# Fitting a nanobody to a phenylalanine among glutamates

A phenylalanine sits on a helix lined with glutamates, offering an oily ring in otherwise acidic surroundings. This is our site on the target, a Phage-Barnase-EndoU-ColicinE5/D-RelE like nuclease 2 domain-containing protein, possibly represented here by just one domain. Every structure and binding verdict below comes from computation, not experiment.

Target sequence: MDVVKSKNDVSIRLTEERWFHVTEEHSEMAGYYFEVLETVEEPDAIYEGKAGECIAIREIEDGKNIVVVYRELSKEDGFVITAFLTKRKKQFERRRKIWKQ

Starting nanobody: EVQLLESGGGEVQPGGSLRLSCAASGFTFSDYSMSWYRQAPGKQREWVSIILKLGSTFYAESVKGRFTISRDNAKNTLYLQMSSLRAEDTAVYYCARKRPGAPLPSGGEPGHYWGQGTLVTVKP

Co-folded model of the target and the binder:
Amino acid sequence: MDVVKSKNDVSIRLTEERWFHVTEEHSEMAGYYFEVLETVEEPDAIYEGKAGECIAIREIEDGKNIVVVYRELSKEDGFVITAFLTKRKKQFERRRKIWKQ
Amino acid sequence: EVQLLESGGGEVQPGGSLRLSCAASGFTFSDYSMSWYRQAPGKQREWVSIILKLGSTFYAESVKGRFTISRDNAKNTLYLQMSSLRAEDTAVYYCARKRPGAPLPSGGEPGHYWGQGTLVTVKP
């Protein structure tokens, strides 16, 4: 299990169990483990999800974006829900932006 | 062009310490996660440690508590402080710039930038 700080200084956990579920649902994420951690720590933007989750987005290469969905459970604890790659970040730009670089 | 130049290897007794350095050039050092790998004779190259752009550090279980990765962005230099060294730590140590989407390399894979390596020998 590894932990990084969000932009709200909340400890966000990426557990082995959650990583297994991410790679099961999004097989393209194999090899992006540290990029998930970096995206939580240093996103290009964060948008609010419908259930109050945080959607962190970072462009990594060739117009490819990594999307990391995480939840802050408290001021001191949170976790990564899922992550995936996309070339189409416009769908998130209609959401409330809660952080930008 | 990307260049990574390791130094600081040598012979050391069990329980001893060494500090490895990796001088980086040809890219914006502070924009990249940086890592250490090692390869013992006759074995696959294995991941040792990574430091992310913003300074978070992670370690292989075999070195956790004994090795400390750090970086100095002003000097474009990556470090590995090794302590409590053991015979099984004998290997060529490589500095690497992590590429997005690449699995942890086991050897020979294209797409990573690697240094030439520095040899660490822990005497039996």

Numbering runs sequentially along each chain, with no antibody scheme applied. In the starting model, the binder's Trp47, Ile50, Leu52, Phe58 and Leu104 gather around target Phe34. Binder Lys98 forms a salt bridge with target Glu35, while binder Ser33 and Ser56 hydrogen-bond to target Glu38 and Glu41, respectively. All mutations are in the binder, and each mutant is built from and compared with the best design so far.

## Mutant 1

If I had to sum up the prediction for Ser33→Pro + Pro100→Phe in a word, it'd be neutral. In CDR1, proline lacks the serine hydroxyl and only grazes target Glu38, losing the hydrogen bond. In CDR3, Phe100 rests against target Glu35, as proline did. Either both changes matter little or they cancel, and the starting design stays.

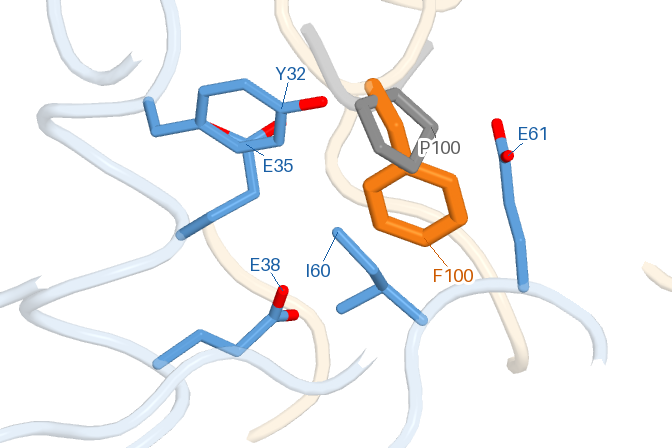
Pro100→Phe near target Glu35, Ile60 and Glu61, with the old side chain gray, the new one orange and target residues blue. Only one of the repeated predictions is pictured each time, with dashes for its possible hydrogen bonds; the text goes by what most predictions agree on, which may be fewer bonds.

## Mutant 2

Leu54→Tyr + Phe58→Asn + Gly101→Trp probably impairs binding, according to the prediction. In CDR2, Leu54 lay against target Glu41 and Glu42, and Phe58 covered target Asp2, Val4, Phe34 and Leu37. The mutant cannot be placed reliably, so its contacts are unknown. A small, polar asparagine seems a poor substitute for that ring, though either bulky newcomer could also interfere.

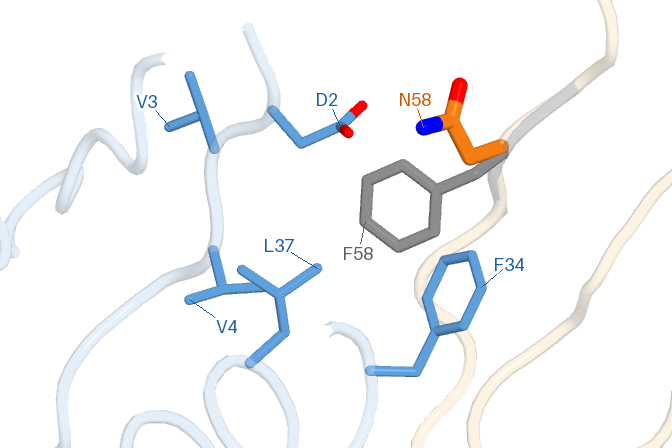
Phe58→Asn laid onto the earlier pose, with target Asp2, Val4, Phe34 and Leu37.

## Mutant 3

For Ser33→Gly + Leu52→Tyr + Leu104→Tyr, the computed binding call is weaker than the best design so far. Both leucines touched target Phe34, and the serine bonded to target Glu38. No dependable complex emerges. Two tyrosines might crowd the target's ring or bury their hydroxyls without partners, but I can't separate that from the loss of serine.

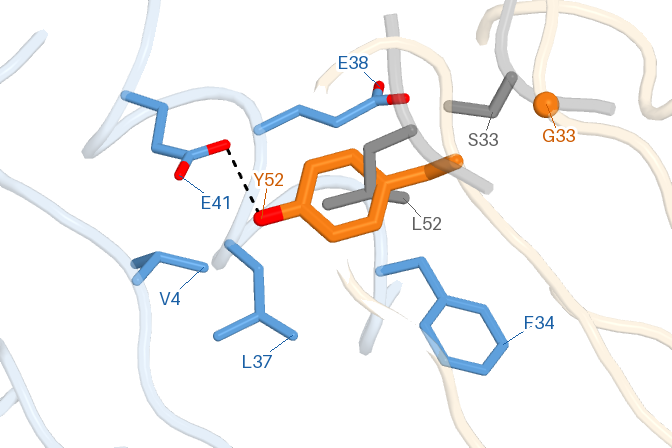
Leu52→Tyr and Ser33→Gly near target Phe34, Leu37 and Glu38.

## Mutant 4

The binder is altered by Leu52→Phe + Lys53→Arg, and its predicted grip tightens. In CDR2, Phe52 keeps leucine's contacts with target Phe34 and Glu38 and also reaches target Leu37. Lys53 sat near the like charge of target Arg58, whereas Arg53 lies against target Glu42 and forms a salt bridge with it.

A broader hydrophobic face and a well-paired charge both suit this helix, so either or both could be responsible. The pair is carried forward.

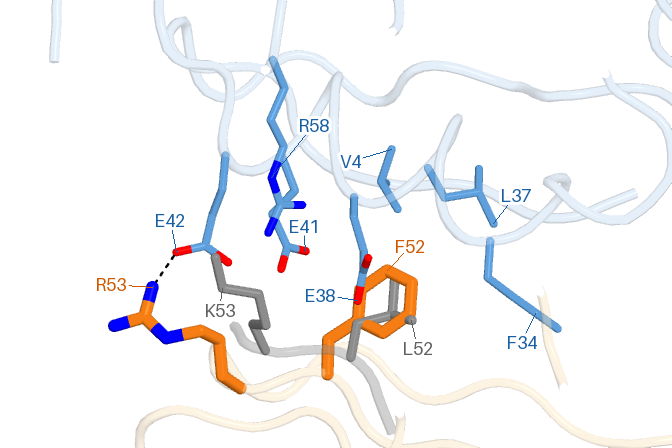
Leu52→Phe and Lys53→Arg with target Phe34, Leu37, Glu38, Glu42 and Arg58.

## Mutant 5

My short verdict on Ser33→Thr + Arg53→Leu + Phe58→Gly is much worse predicted binding. There is no trustworthy structure to inspect, but leucine cannot replace arginine's salt bridge to target Glu42, and glycine has no side chain to cover target Asp2, Phe34 and Leu37. I suspect those losses more than the conservative threonine swap.

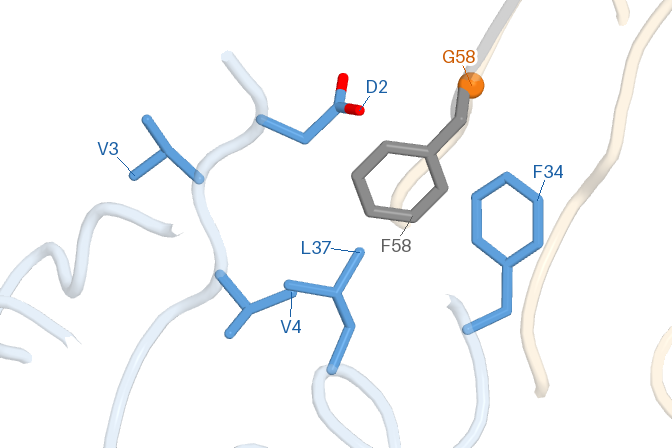
Phe58→Gly superimposed on the earlier pose, beside target Asp2, Phe34 and Leu37.

## Mutant 6

Phe52→Pro + Arg53→Gly is expected to impair binding severely. It removes both the ring that met target Phe34, Leu37 and Glu38 and the charge that paired with target Glu42. Rigid proline beside flexible glycine may also reshape CDR2, although the model is too uncertain to show that.

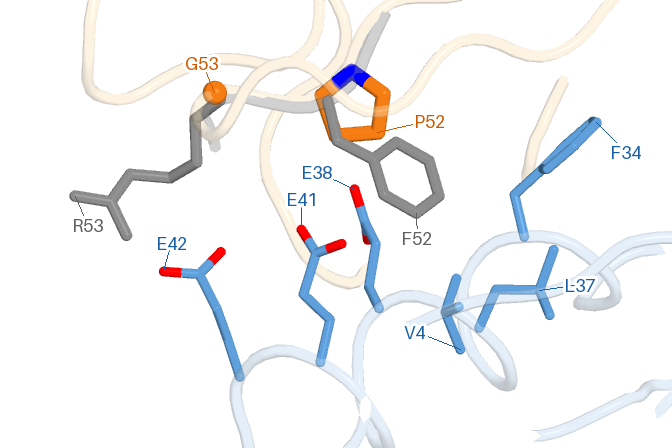
Phe52→Pro and Arg53→Gly laid onto the earlier pose, near target Phe34, Leu37, Glu38 and Glu42.

## Mutant 7

On Phe52→Arg + Arg53→Lys, the call is greatly weakened binding in the model. The binder finds no convincing position. Positive charge may sound attractive for an acidic site, but residue 52 faced the hydrophobic target residues Phe34 and Leu37, where burying a charge is likely costly. Lysine also restores the side chain that lacked the bridge to target Glu42 at the start.

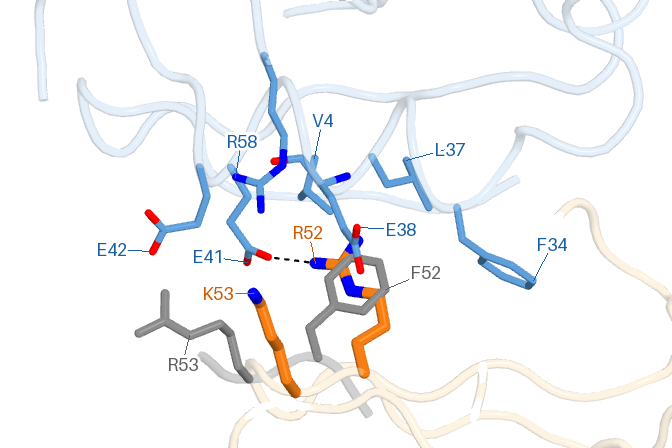
Phe52→Arg and Arg53→Lys beside target Phe34, Leu37, Glu42 and Arg58.

## Mutant 8

Change the binder by Arg53→Leu + Pro103→Ser, and its modelled grip loosens sharply. Arg53 paired with target Glu42, while Pro103 in CDR3 leaned on target Gly31 and Tyr32. The new arrangement is unresolved. Losing the charge is one plausible cost, and exchanging proline's ring for a more flexible, polar serine is another.

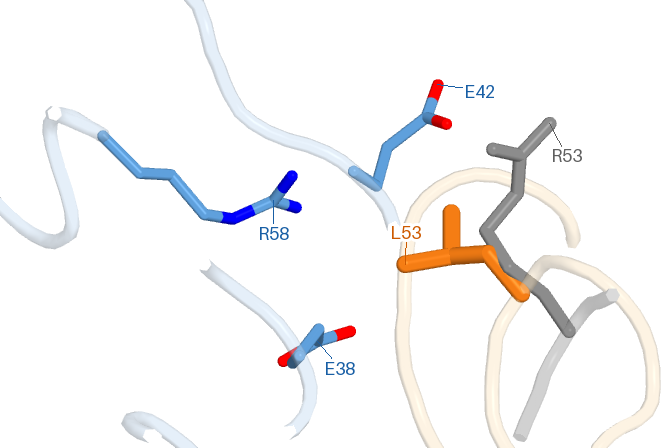
Arg53→Leu with target Glu38, Glu42 and Arg58.

## Mutant 9

Summing up the prediction for Phe58→Arg + Pro103→Ala takes two words: far worse. Phe58 covered target Asp2, Phe34 and Leu37, and Pro103 met the target loop at Gly31 and Tyr32. Arginine could in principle pair with that aspartate, but no reliable pose supports this. My inference is that position 58 needs hydrophobic surface, with the caveat that the proline went too.

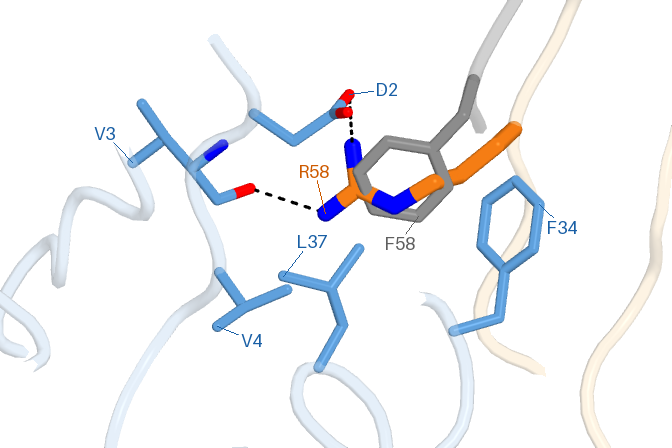
Phe58→Arg near target Asp2, Val4, Phe34 and Leu37.

## Mutant 10

Phe52→Lys + Arg99→Ser + Leu104→Ser is predicted to damage binding badly. Phe52 and Leu104 both pressed on target Phe34, whereas Arg99 had no consistent target partner. The mutant's contacts can't be read with confidence, but putting a charged and a small polar side chain there probably dismantles much of the oily enclosure around the target's ring.

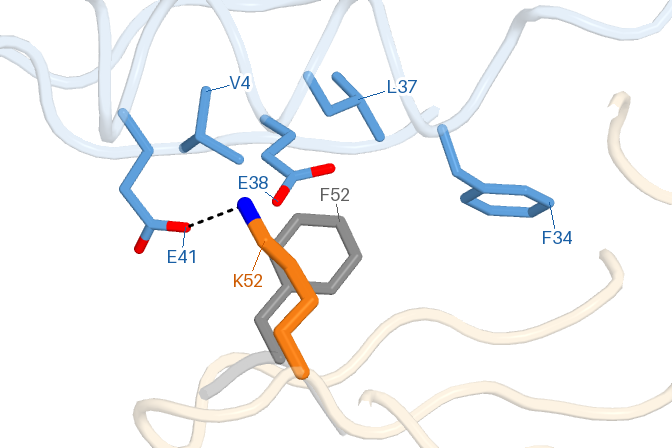
Phe52→Lys beside target Phe34, Leu37 and Glu38.

## Mutant 11

For Arg53→Leu + Leu104→Ile, computed binding falls far below the best design so far. Ile104 still touches target Phe34, but Leu53 merely brushes target Glu38 and Arg58, and the salt bridge to target Glu42 is gone. Binder Lys98 gains a hydrogen bond to the backbone of target Gly31, evidently without making up the difference.

All three mutants containing Leu53 fare very poorly. That points toward the lost bridge, although none tests it alone.

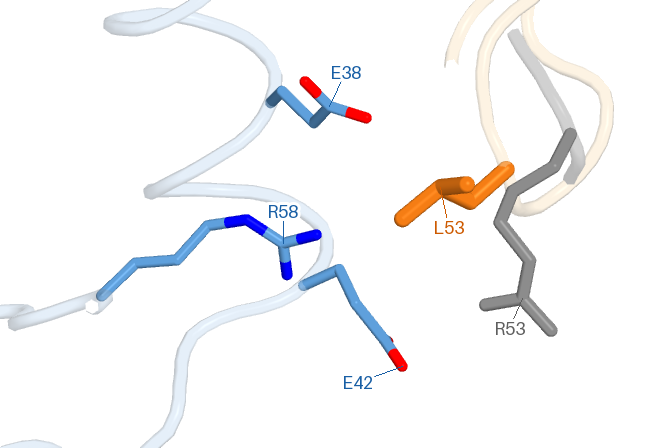
Arg53→Leu alongside target Glu38, Glu42 and Arg58.

## Mutant 12

The binder takes on Phe52→Thr + Gly101→Asn, and its predicted hold becomes much looser. No credible pose results. Threonine is probably too short to span target Phe34, Leu37 and Glu38 as the ring did. Gly101 only skimmed target Tyr32, Glu35 and Ile60, but adding a side chain there could disturb CDR3.

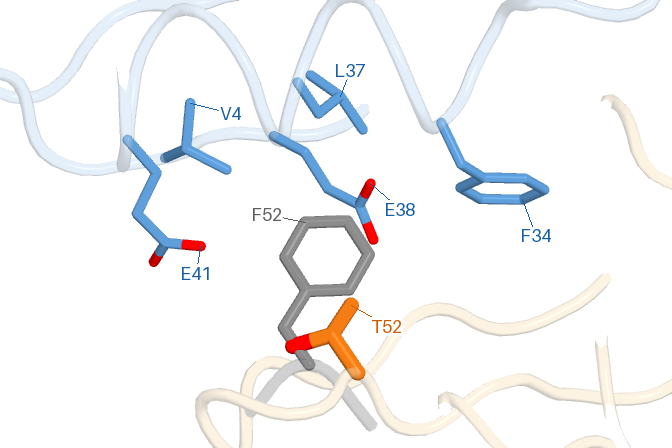
Phe52→Thr with target Phe34, Leu37 and Glu38.

## Mutant 13

In a word, the prediction for Ser33→Lys + Pro105→Gly + Ser106→Asp is better. Where serine hydrogen-bonded to target Glu38, Lys33 lies along both Glu35 and Glu38 and forms salt bridges with them. These glutamates are about a helical turn apart, a good spacing for a long, positively charged side chain.

Positions 105 and 106 make no lasting target contact before or after. Nearby, however, the binder's Gly101 backbone gains a hydrogen bond to target Tyr32, and its Leu104 backbone gains one to the backbone of target Gly31. Lysine is the most direct explanation, but a resettled CDR3 may contribute. All three mutations are kept.

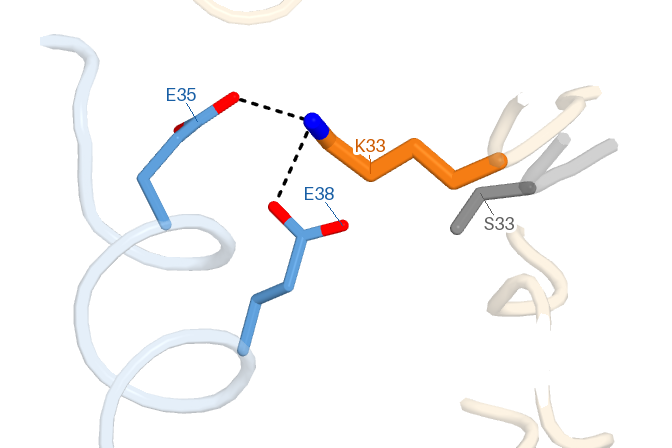
Ser33→Lys with target Glu35 and Glu38.

## Mutant 14

Lys33→Val + His112→Phe is expected to weaken binding greatly. Short, uncharged valine gives up the salt bridges to target Glu35 and Glu38 and hardly reaches the latter. Position 112 in CDR3 has no stable target contact with either side chain, so the missing lysine is the likelier cause.

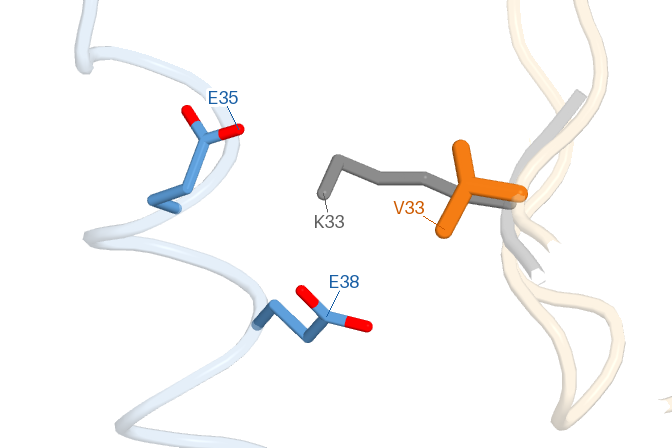
Lys33→Val beside target Glu35 and Glu38.

## Mutant 15

With Phe52→Leu + Pro100→Phe, the modelled binding call is much weaker than the best design so far. Leu52 retains target Phe34 but lets go of Leu37 and Glu38. Phe100 actually makes fuller contact than proline did, resting on target Glu35, Ile60 and Glu61.

Meanwhile, binder Arg99 loses a salt bridge to target Glu61 present in the parent design, and the backbone hydrogen bonds from binder Gly101 and Leu104 disappear. Extra bulk at 100 apparently cannot offset thinner packing at 52, and may itself unsettle the loop.

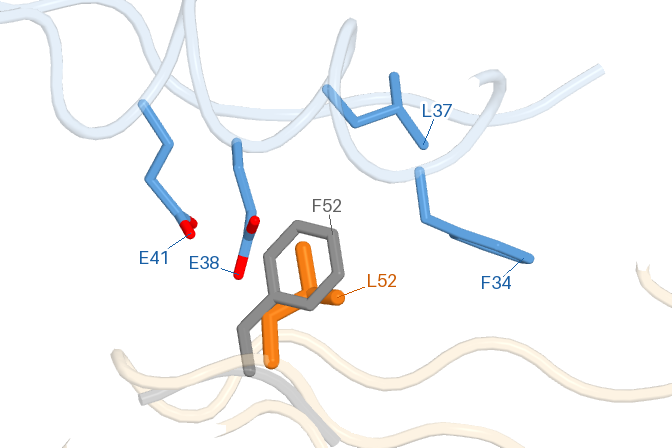
Phe52→Leu near target Phe34, Leu37, Glu38 and Glu41.

## Mutant 16

Alter the binder by Lys33→Pro + Phe52→Leu + Pro103→Phe, and its computed grip slackens dramatically. The pose is uncertain, so I can only reason from what is removed: the charge between target Glu35 and Glu38, the ring over target Phe34 and Leu37, and the proline against target Gly31 and Tyr32. Pro33 was tolerated in the first mutant, but there it replaced serine, which likely had less to offer than lysine.

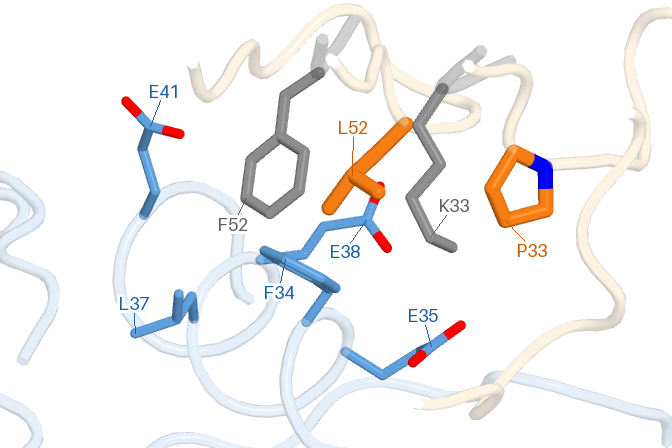
Phe52→Leu and Lys33→Pro with target Phe34, Glu35, Leu37 and Glu38.

## Mutant 17

If I had to give Gly108→Asn + Pro110→Ser + Gly111→Ser one word for predicted binding, it'd be better. None of these CDR3 positions steadily touches the target before or after, so direct contacts don't explain the gain.

Elsewhere, binder Lys98 now meets target Phe34, binder Pro100 settles against target Glu35, and binder Gly101 makes a backbone-to-backbone hydrogen bond with target Gly31. In exchange, the binder loses the Arg99 bridge to target Glu61, the Gly101 bond to target Tyr32 and the Pro103 contact with target Gly31. Replacing glycines and proline changes backbone preferences, which may reseat the loop. These mutations are carried forward.

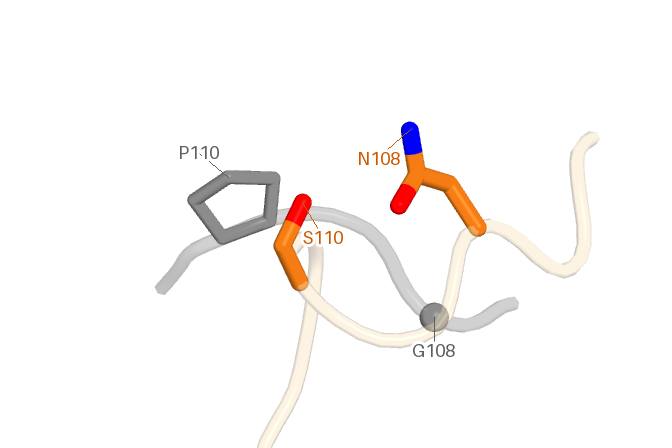
Gly108→Asn and Pro110→Ser, with the old binder laid onto the new pose and no target residue close enough to draw.

## The resulting design and what this target wants

The best design overall is mutant 17, which carries Ser33→Lys + Leu52→Phe + Lys53→Arg + Pro105→Gly + Ser106→Asp + Gly108→Asn + Pro110→Ser + Gly111→Ser. It is predicted to bind far better than the start, with a confidently modelled interface.

Final sequence: EVQLLESGGGEVQPGGSLRLSCAASGFTFSDYKMSWYRQAPGKQREWVSIIFRLGSTFYAESVKGRFTISRDNAKNTLYLQMSSLRAEDTAVYYCARKRPGAPLGDGNESSHYWGQGTLVTVKP

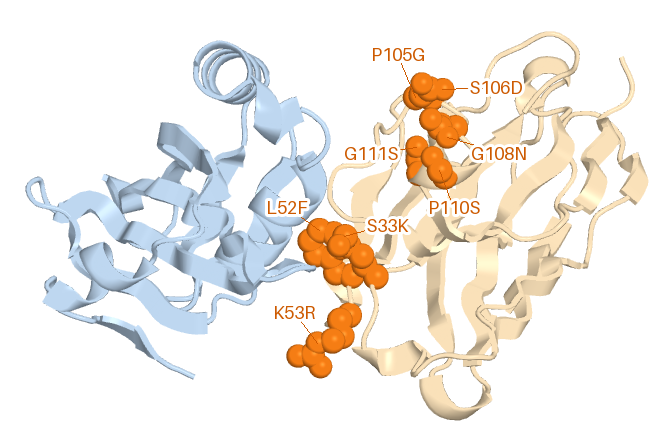
The whole final complex, with the target pale blue, the binder pale orange and side chains that differ from the start as orange spheres.

The predictions favor a hydrophobic enclosure for target Phe34, built from binder Trp47, Ile50, Phe52, Phe58 and Leu104. Phenylalanine looks best among the residues tried at 52 and 58, where it also covers target Leu37.

Around that core, they favor long, positive side chains placed to reach the target's glutamates: Lys33 for Glu35 and Glu38, Arg53 for Glu42, and Lys98 for Glu35. Binder Leu54 and Ser56 add packing and a hydrogen bond at target Glu41. In CDR3, Pro100 fits against target Tyr32, Glu35 and Glu61, and Gly101 bonds to the target's backbone, an arrangement that loop residues away from the interface appear able to tune.

They disfavor small or charged residues at 52 and 58, and uncharged replacements for Lys33 or Arg53. Since every mutant changes several residues, these preferences are inferences, but together they suggest keeping aromatic surface against the target's hydrophobic patch and putting positive charge at its rim.